Nanobody variants against a DUF2529 protein

An arginine sits on a helix of a DUF2529 domain-containing protein from Bacillaceae, a positive charge on a surface rich in aspartate and glutamate. That surface was the target for a series of nanobody variants. Every effect described here came from scoring the interface of a predicted structure, and none was confirmed by experiment.

Target: MLKIFLTQLTGVYKKIEQDEQDTIEDAARLLAQALAAKGQVYIHGFKEMEGIVAQAINGPEPLKGMKKLYSGQYMVQAEQRDRAIIFARSATEKEAVALAESLRGQHVPFVAVSQGVTAEEEGKPNLAEIADVHIDIKATRGLVPNEDGTRSGLPTLAAALFAYQGIILAVDEILREYEEE

Starting nanobody: QVQLVESGGALVQPGGSLRLSCAASGFTVRFYDMRWYRQAPGKEREWVAAIGAFFGRTTYEDSVKGRFTISRDDARNTVYLQMNSLKPEDTAVYYCAATDPLLLISRGRLSKVLHWGQGTQVTVSS

The predicted pose of the binder on its target:
């Protein structure tokens, strides 16, 4: 059981690294624009993606200038130099798309991290089309088959945390080098 | 004074190879996104390839992918474009450019070029 999950999760991480490495760098560059200008990066996560926000704000390696996008039910009013990053399970999740359209309408550049757009979702409003950078977490279903044909171990939060950490490592490197010149 | 100087442009037969050089002075290429553009007569200048400042990521326009290779020699402060399997449609003036490394590299945008070279002519003809 754990070996199957380990093998499959490792495959998800390798797909993100192989397919999304360039978009992770672009995400980091976008966020670095805010931090280099002494602005803020605003973070939000829907459902299980609230775990990313906890890591970002209360974890052992907080990124200076990263703050929650919401104070209670009210969205913080971002300035021109600020950037946002949002996390959702699916690219068409209703509340995430509504937030993405709001950020677009306020001219706040942002990164979205979610599952990629599926064939069934083509043509619907989605994060990949709205966001300035979209990262596909390569996680579409539970990784462990059950005897009854269902699947368990949906790795959306784990895959999103991997992408998040890749972005933050890249931001740190970019800012270190950018400020040295 | 910032300067980018391209060299290596020539007349070459179809299927041939050519290596362009872009020597920089007045700044360190390692800290910038370095790009090659080309402009055929009567056409808009178009992006060809880029090498990123921070992680050395290379990106290519689809029509040159697999045939062209961008590289950087930090010790010589020089960027190269190795062009293989050249075709008549590769005929153009090739320009080296430096862009702000915080711009998104994956799209190959023309906007926000900080410095242009003078260009070097590549002609692919029998």
């Amino acid at each position: 059981m754990l070996k199957i999950f380990l093998t499959q999760l490792t495959g998800v991480y390798k797909k993100i690294e192989q397919d999304e490495q360039d978009t992770i760098e672009d995400a980091a560059r976008l966020l670095a624009q805010a931090l280099a200008a002494k602005g803020q990066v605003y973070i939000h996560g829907f459902k299980e993606m609230e775990g990313i926000v906890a890591q970002a704000i209360n974890g052992p390696e907080p990124l200076k200038g990263m703050k929650k996008l919401y104070s209670g039910q009210y969205m913080v009013q971002a300035e021109q130099r600020d950037r946002a990053i949002i996390f959702a399970r699916s690219a068409t999740e209703k509340e995430a798309v509504a937030l993405a359209e709001s950020l677009r309408g306020q001219h706040v550049p942002f990164v979205a991290v979610s599952q990629g757009v599926t064939a069934e979702e083509e043509g619907k409003p989605n994060l990949a089309e709205i966001a300035d950078v979209h990262i596909d977490i390569k996680a579409t279903r539970g990784l462990v088959p059950n005897e009854d044909g269902t699947r368990s171990g949906l790795p959306t939060l784990a895959a999103a945390l991997f992408a998040y950490q890749g972005i933050i490592l890249a931001v740190d490197e970019i800012l270190r080098e950018y400020e040295e010149e | 004074q910032v300067q980018l100087v391209e060299s290596g442009g020539a007349l070459v037969q179809p299927g041939g190879s050519l290596r362009l050089s872009c020597a920089a002075s007045g700044f360190t290429v390692r800290f910038y996104d370095m790009r090659w553009y080309r402009q055929a007569p009567g056409k808009e200048r178009e992006w060809v390839a880029a090498i990123g400042a921070f992680f050395g990521r290379t990106t290519y326009e689809d029509s040159v992918k697999g045939r062209f290779t961008i590289s950087r020699d930090d010790a010589r402060n020089t960027v190269y474009l190795q062009m293989n399997s050249l075709k008549p449609e590769d005929t153009a003036v090739y320009y080296c450019a430096a862009t702000d490394p915080l711009l998104l590299i994956s799209r190959g945008r023309l906007s926000k070029v900080l410095h242009w070279g003078q260009g070097t002519q590549v002609t692919v003809s029998s």

Residues are numbered sequentially along each chain, without an antibody numbering scheme. Each replacement was made in the nanobody, using the best design so far as the template.

The first variant carried I105->P in CDR3, where the isoleucine lay against that arginine, target R29, and made a backbone hydrogen bond to target D26. Predicted binding was greatly reduced, and the nanobody could not be placed reliably. Proline has no amide hydrogen to donate and restricts the backbone, which this version of the loop may have tolerated poorly.

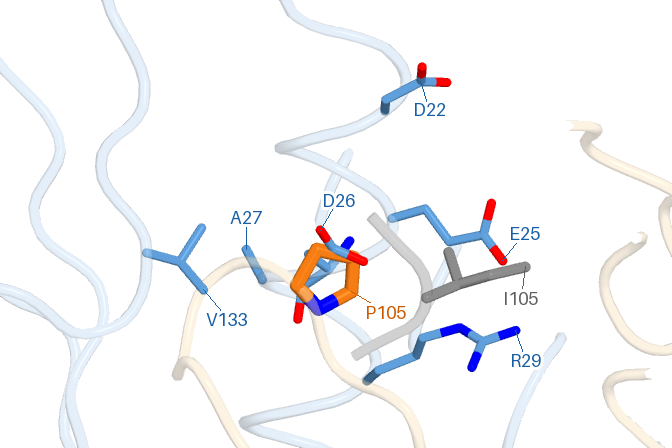
I105->P laid onto the template's pose near target D26 and R29, with the old side chain gray, the new one orange and target residues blue. The close-ups each come from a single predicted structure, whose polar contacts are dashed; the description keeps to bonds found in a majority of the models.

The next variant combined Y32->K in CDR1, F54->V in CDR2, and L102->K and L103->R in CDR3. On the target, Y32 had grazed E181, F54 had rested against R29, I174, E177 and Y178, and L102 had met A32, Q33 and Y178. The backbones of L102 and L103 had hydrogen-bonded to target Q33 and R29, respectively. This variant scored far below the template and had no dependable pose. Trading hydrophobic bulk for positive charge probably spoiled the packing, though no single replacement could be blamed.

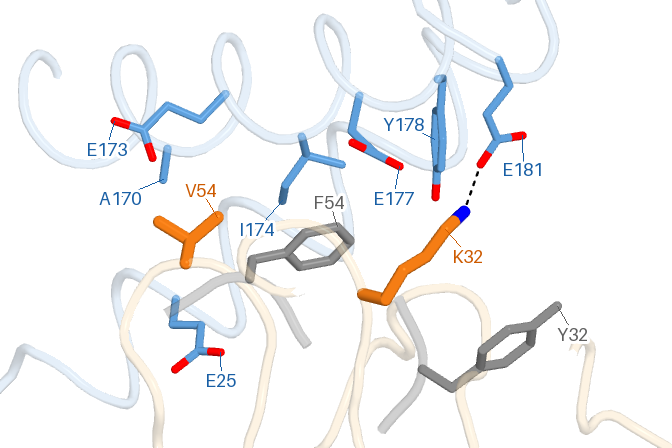
F54->V and Y32->K, with target I174, E177, Y178 and E181.

S106->P replaced a CDR3 serine that hydrogen-bonded to target D26. Computed binding went down sharply. The complex was too uncertain to interpret, but proline could have removed that bond or bent the loop away.

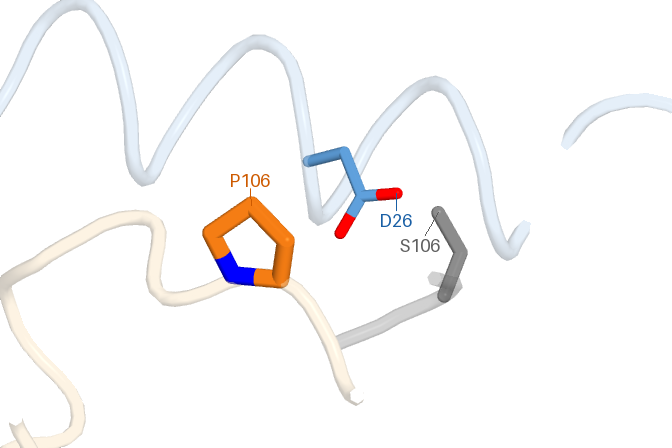
S106->P laid onto the template's pose beside target D26.

In CDR1, F31->K exchanged a ring that leaned on target E181 for a lysine. Predicted binding was improved, and this variant became the template. K31 hydrogen-bonded to the backbone of target E180, although nanobody R30 lost its salt bridge to target E177. A flexible, positive side chain plausibly suited the target's glutamate-rich tail better than an aromatic one.

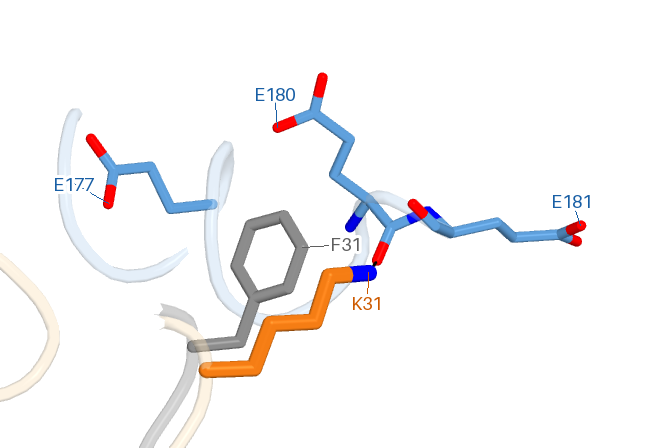
F31->K with target E177, E180 and E181.

L102->Y changed the CDR3 leucine that now sat against target Q33 and Y178, its backbone hydrogen-bonded to Q33. The replacement was expected to hurt binding badly. No trustworthy pose emerged, perhaps because the longer, rigid tyrosine did not fit the space between the target's helices.

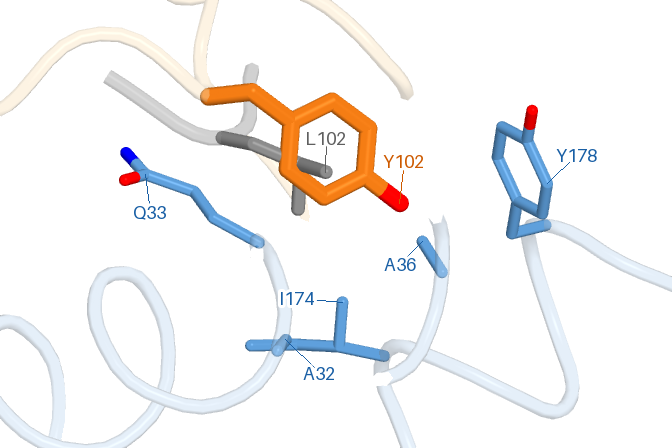
L102->Y with target A32, Q33, A36 and Y178.

Another variant joined L102->Y to F54->R, F55->I and R57->K in CDR2. L102 and F54 had the contacts just described, F55 lay against target E25, A170, E173 and I174, and R57 formed salt bridges with target D22, E25 and D26. The combination scored far below the template, with no reliable placement. Since L102->Y alone had been so costly, this said little about the CDR2 replacements.

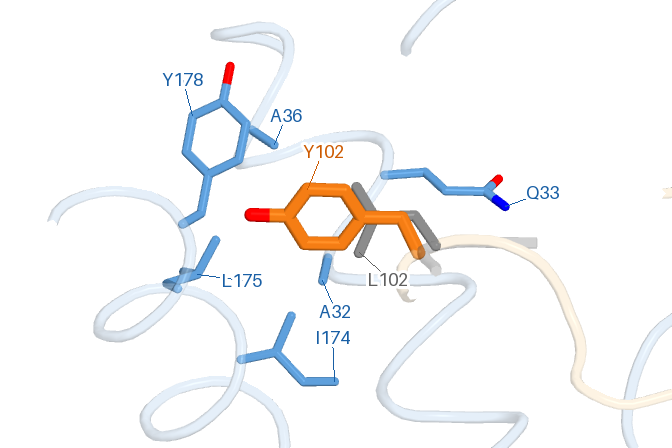
L102->Y in the combined variant, with target Q33, I174, L175 and Y178.

L102->D put an acid in place of the same leucine beside target Q33 and Y178. Computed binding went down steeply, leaving the pose uncertain. Burying a charge in a largely nonpolar spot is costly, and together with the tyrosine result this suggested that both the shape and the hydrophobicity of leucine mattered.

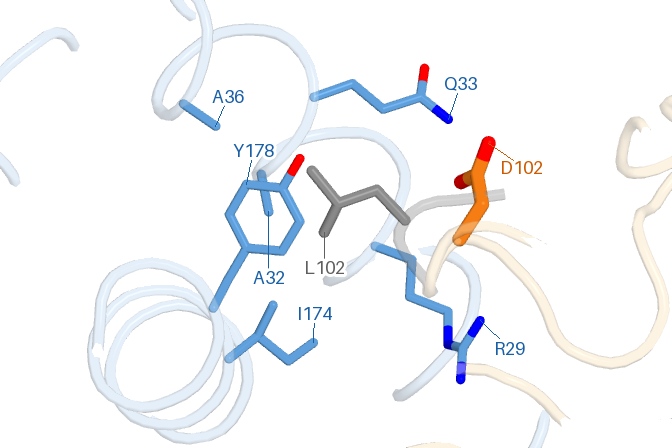
L102->D laid onto the template's pose near target A32, Q33 and Y178.

I105->P was then made in the K31 template, where the isoleucine's only steady contact was its backbone hydrogen bond to target D26. Predicted binding was reduced, though less severely than before. P105 made no lasting contact, while nanobody R30 regained its salt bridge to target E177. The missing hydrogen bond was a likely cost, and its weight seemed to depend on the surrounding sequence.

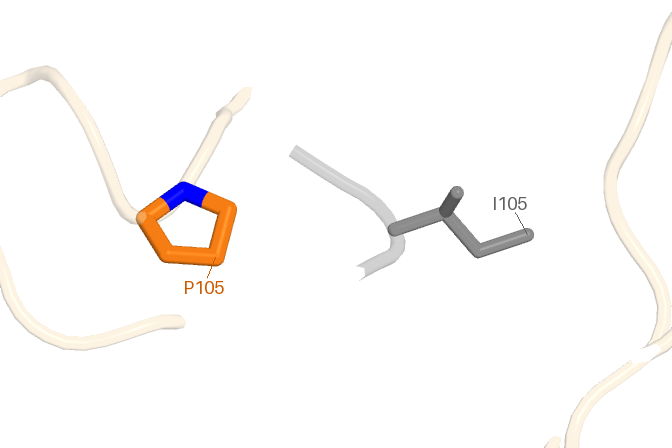
I105->P, with the template laid onto the variant's pose and no target residue near enough to draw.

A53->N altered a CDR2 alanine that only brushed target R29 and E177. Predicted binding was essentially unchanged, so the template kept its alanine. The asparagine brushed the same residues, apparently too peripheral to add anything.

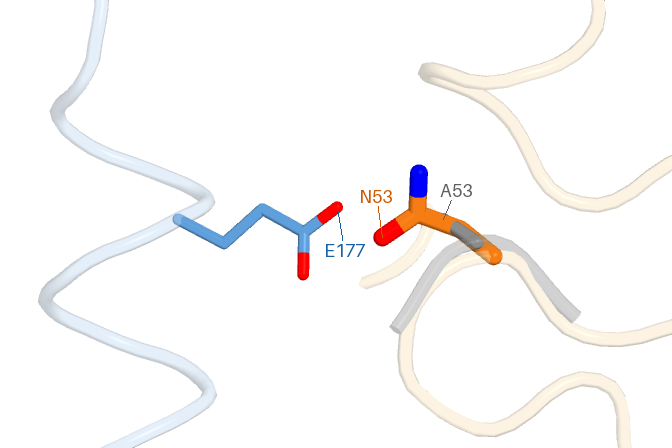
A53->N beside target E177.

G108->V added a side chain at a CDR3 position with no consistent target contact. The variant scored above the template and took its place. Valine made no steady contact either, so the contacts did not explain the gain. It may have limited the loop's flexibility.

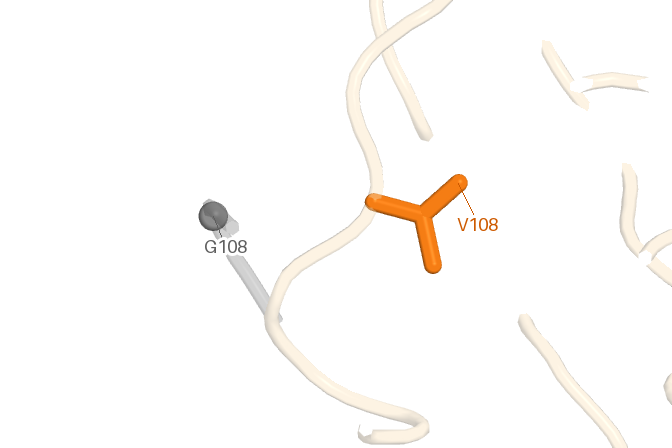
G108->V, with the earlier nanobody laid onto the variant's pose and no target residue in range.

R57->D reversed the charge of the CDR2 arginine that paired with target D22, E25 and D26 and hydrogen-bonded to the backbone of D22. This was predicted to diminish binding drastically, and no credible pose remained. An aspartate facing that acidic cluster would be expected to turn attraction into repulsion.

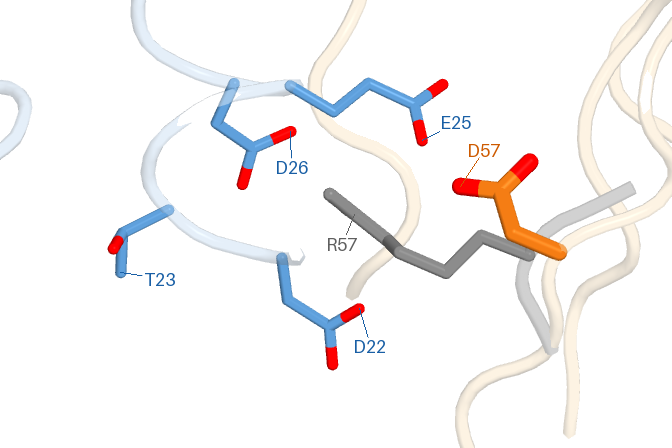
R57->D laid onto the template's pose near target D22, E25 and D26.

L103->F enlarged a CDR3 residue whose backbone hydrogen-bonded to target R29. Computed binding went down. That bond survived, but nanobody R107 lost a hydrogen bond to the backbone of target D132, hinting that the ring had shifted another part of the loop.

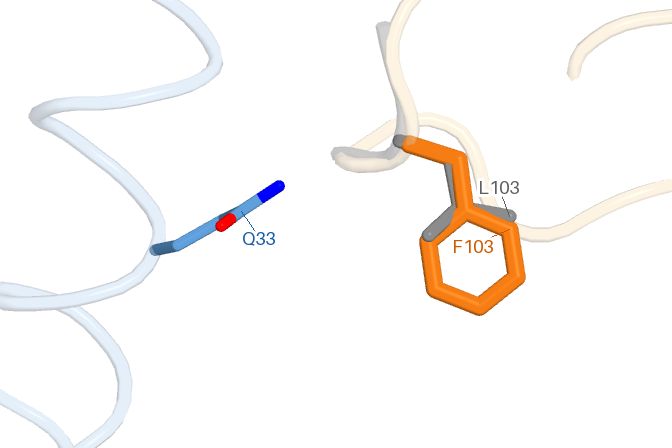
L103->F beside target Q33.

In CDR2, G52->Q replaced a glycine that lay just within reach of target R29. Predicted binding was greatly reduced. With no secure pose the cause was unclear, but a polar amide may have been enclosed there without suitable hydrogen-bond partners.

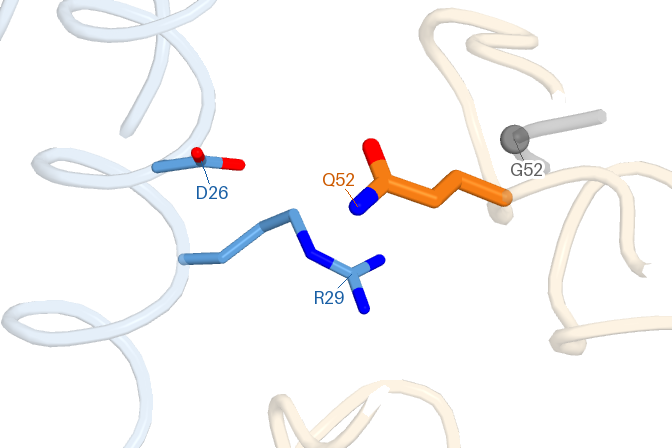
G52->Q with target D26 and R29.

D33->Y swapped out the CDR1 aspartate that formed a salt bridge with target R29. The variant scored far below the template and could not be positioned with confidence. A bulky, neutral tyrosine could not offer the arginine a countercharge, which probably accounted for the loss.

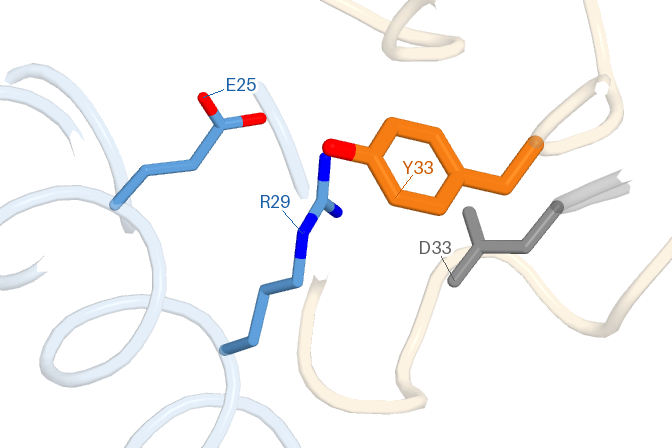
D33->Y with target E25 and R29.

L104->Q changed a CDR3 leucine that nestled against target D26, L30 and V133. Computed binding stayed about level, and the leucine was retained. Glutamine touched only target D26, while nanobody R107 lost its bond to the backbone of target D132 and nanobody R57 came close to the like charge of target R29. The leucine's extra hydrophobic contacts therefore seemed dispensable.

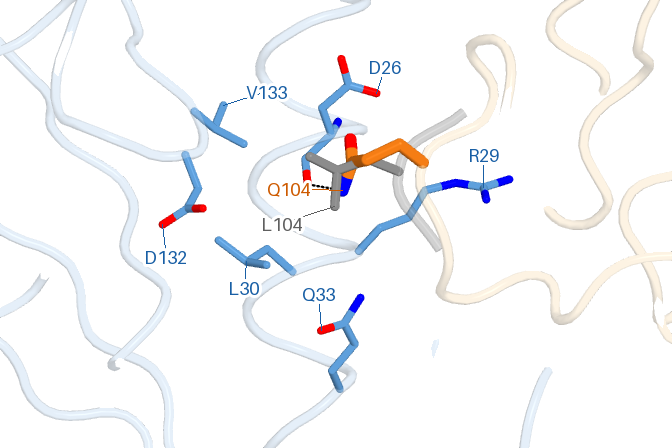
L104->Q with target D26, L30, D132 and V133.

A further variant combined G52->L in CDR2 with T99->I, I105->P and K112->D in CDR3. G52 had skimmed target R29, the I105 backbone had hydrogen-bonded to target D26, and neither T99 nor K112 had a steady contact. Together the replacements were predicted to boost binding, and all were carried forward. L52 and P105 both pressed against target R29, while I99 and D112 made no steady contact. Nanobody R107 traded its hydrogen bond to the backbone of target D132 for a salt bridge with that residue, and neared the positive target R104. Nanobody R57 stopped packing against target E25 and approached target R29.

Nonpolar packing around the arginine's long side chain may have outweighed those like-charge approaches, but no replacement could be credited alone. Proline at 105 had lowered predicted binding twice by itself, so it may have needed this setting or merely been tolerated in it.

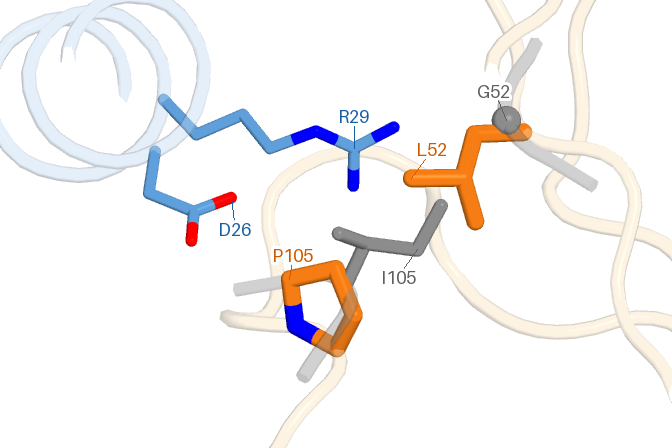
I105->P and G52->L with target D26 and R29.

That variant was the best overall. It carried F31->K, G52->L, T99->I, I105->P, G108->V and K112->D, scored far above the starting nanobody, and had a confidently predicted interface.

Final nanobody: QVQLVESGGALVQPGGSLRLSCAASGFTVRKYDMRWYRQAPGKEREWVAAILAFFGRTTYEDSVKGRFTISRDDARNTVYLQMNSLKPEDTAVYYCAAIDPLLLPSRVRLSDVLHWGQGTQVTVSS

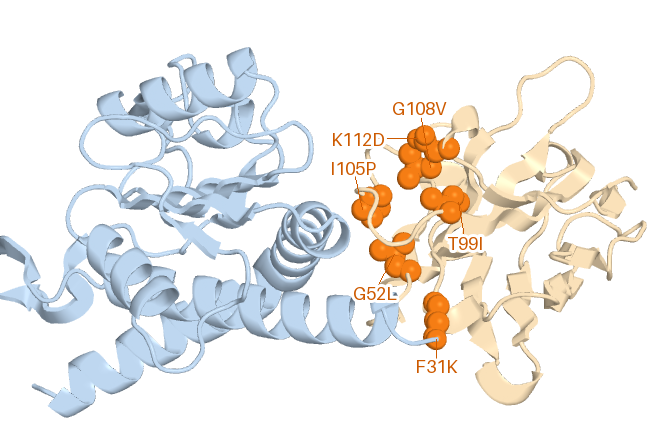
The whole final complex, with the target pale blue, the nanobody pale orange and side chains that differ from the start as orange spheres.

The predictions favored a binder that matched this target's charges: aspartate at 33 for target R29, arginine at 57 for target D22, E25 and D26, and lysine at 31 toward the acidic tail. They also favored leucine at 102 against target Q33 and Y178. Nanobody F54 and F55 covered the hydrophobic patch around target I174, though neither was tested alone. In the best design, target R29 was further held by backbone hydrogen bonds from positions 101 and 103 and by nonpolar side chains at 52 and 105. Valine was preferred to glycine at 108, while positions 53 and 104 each accepted a polar amide.

The choices to avoid were an acid at 57 or 102, tyrosine at 33 or 102, glutamine at 52, proline at 106 and, less severely, phenylalanine at 103. Proline at 105 was part of a favored design only in combination with other replacements.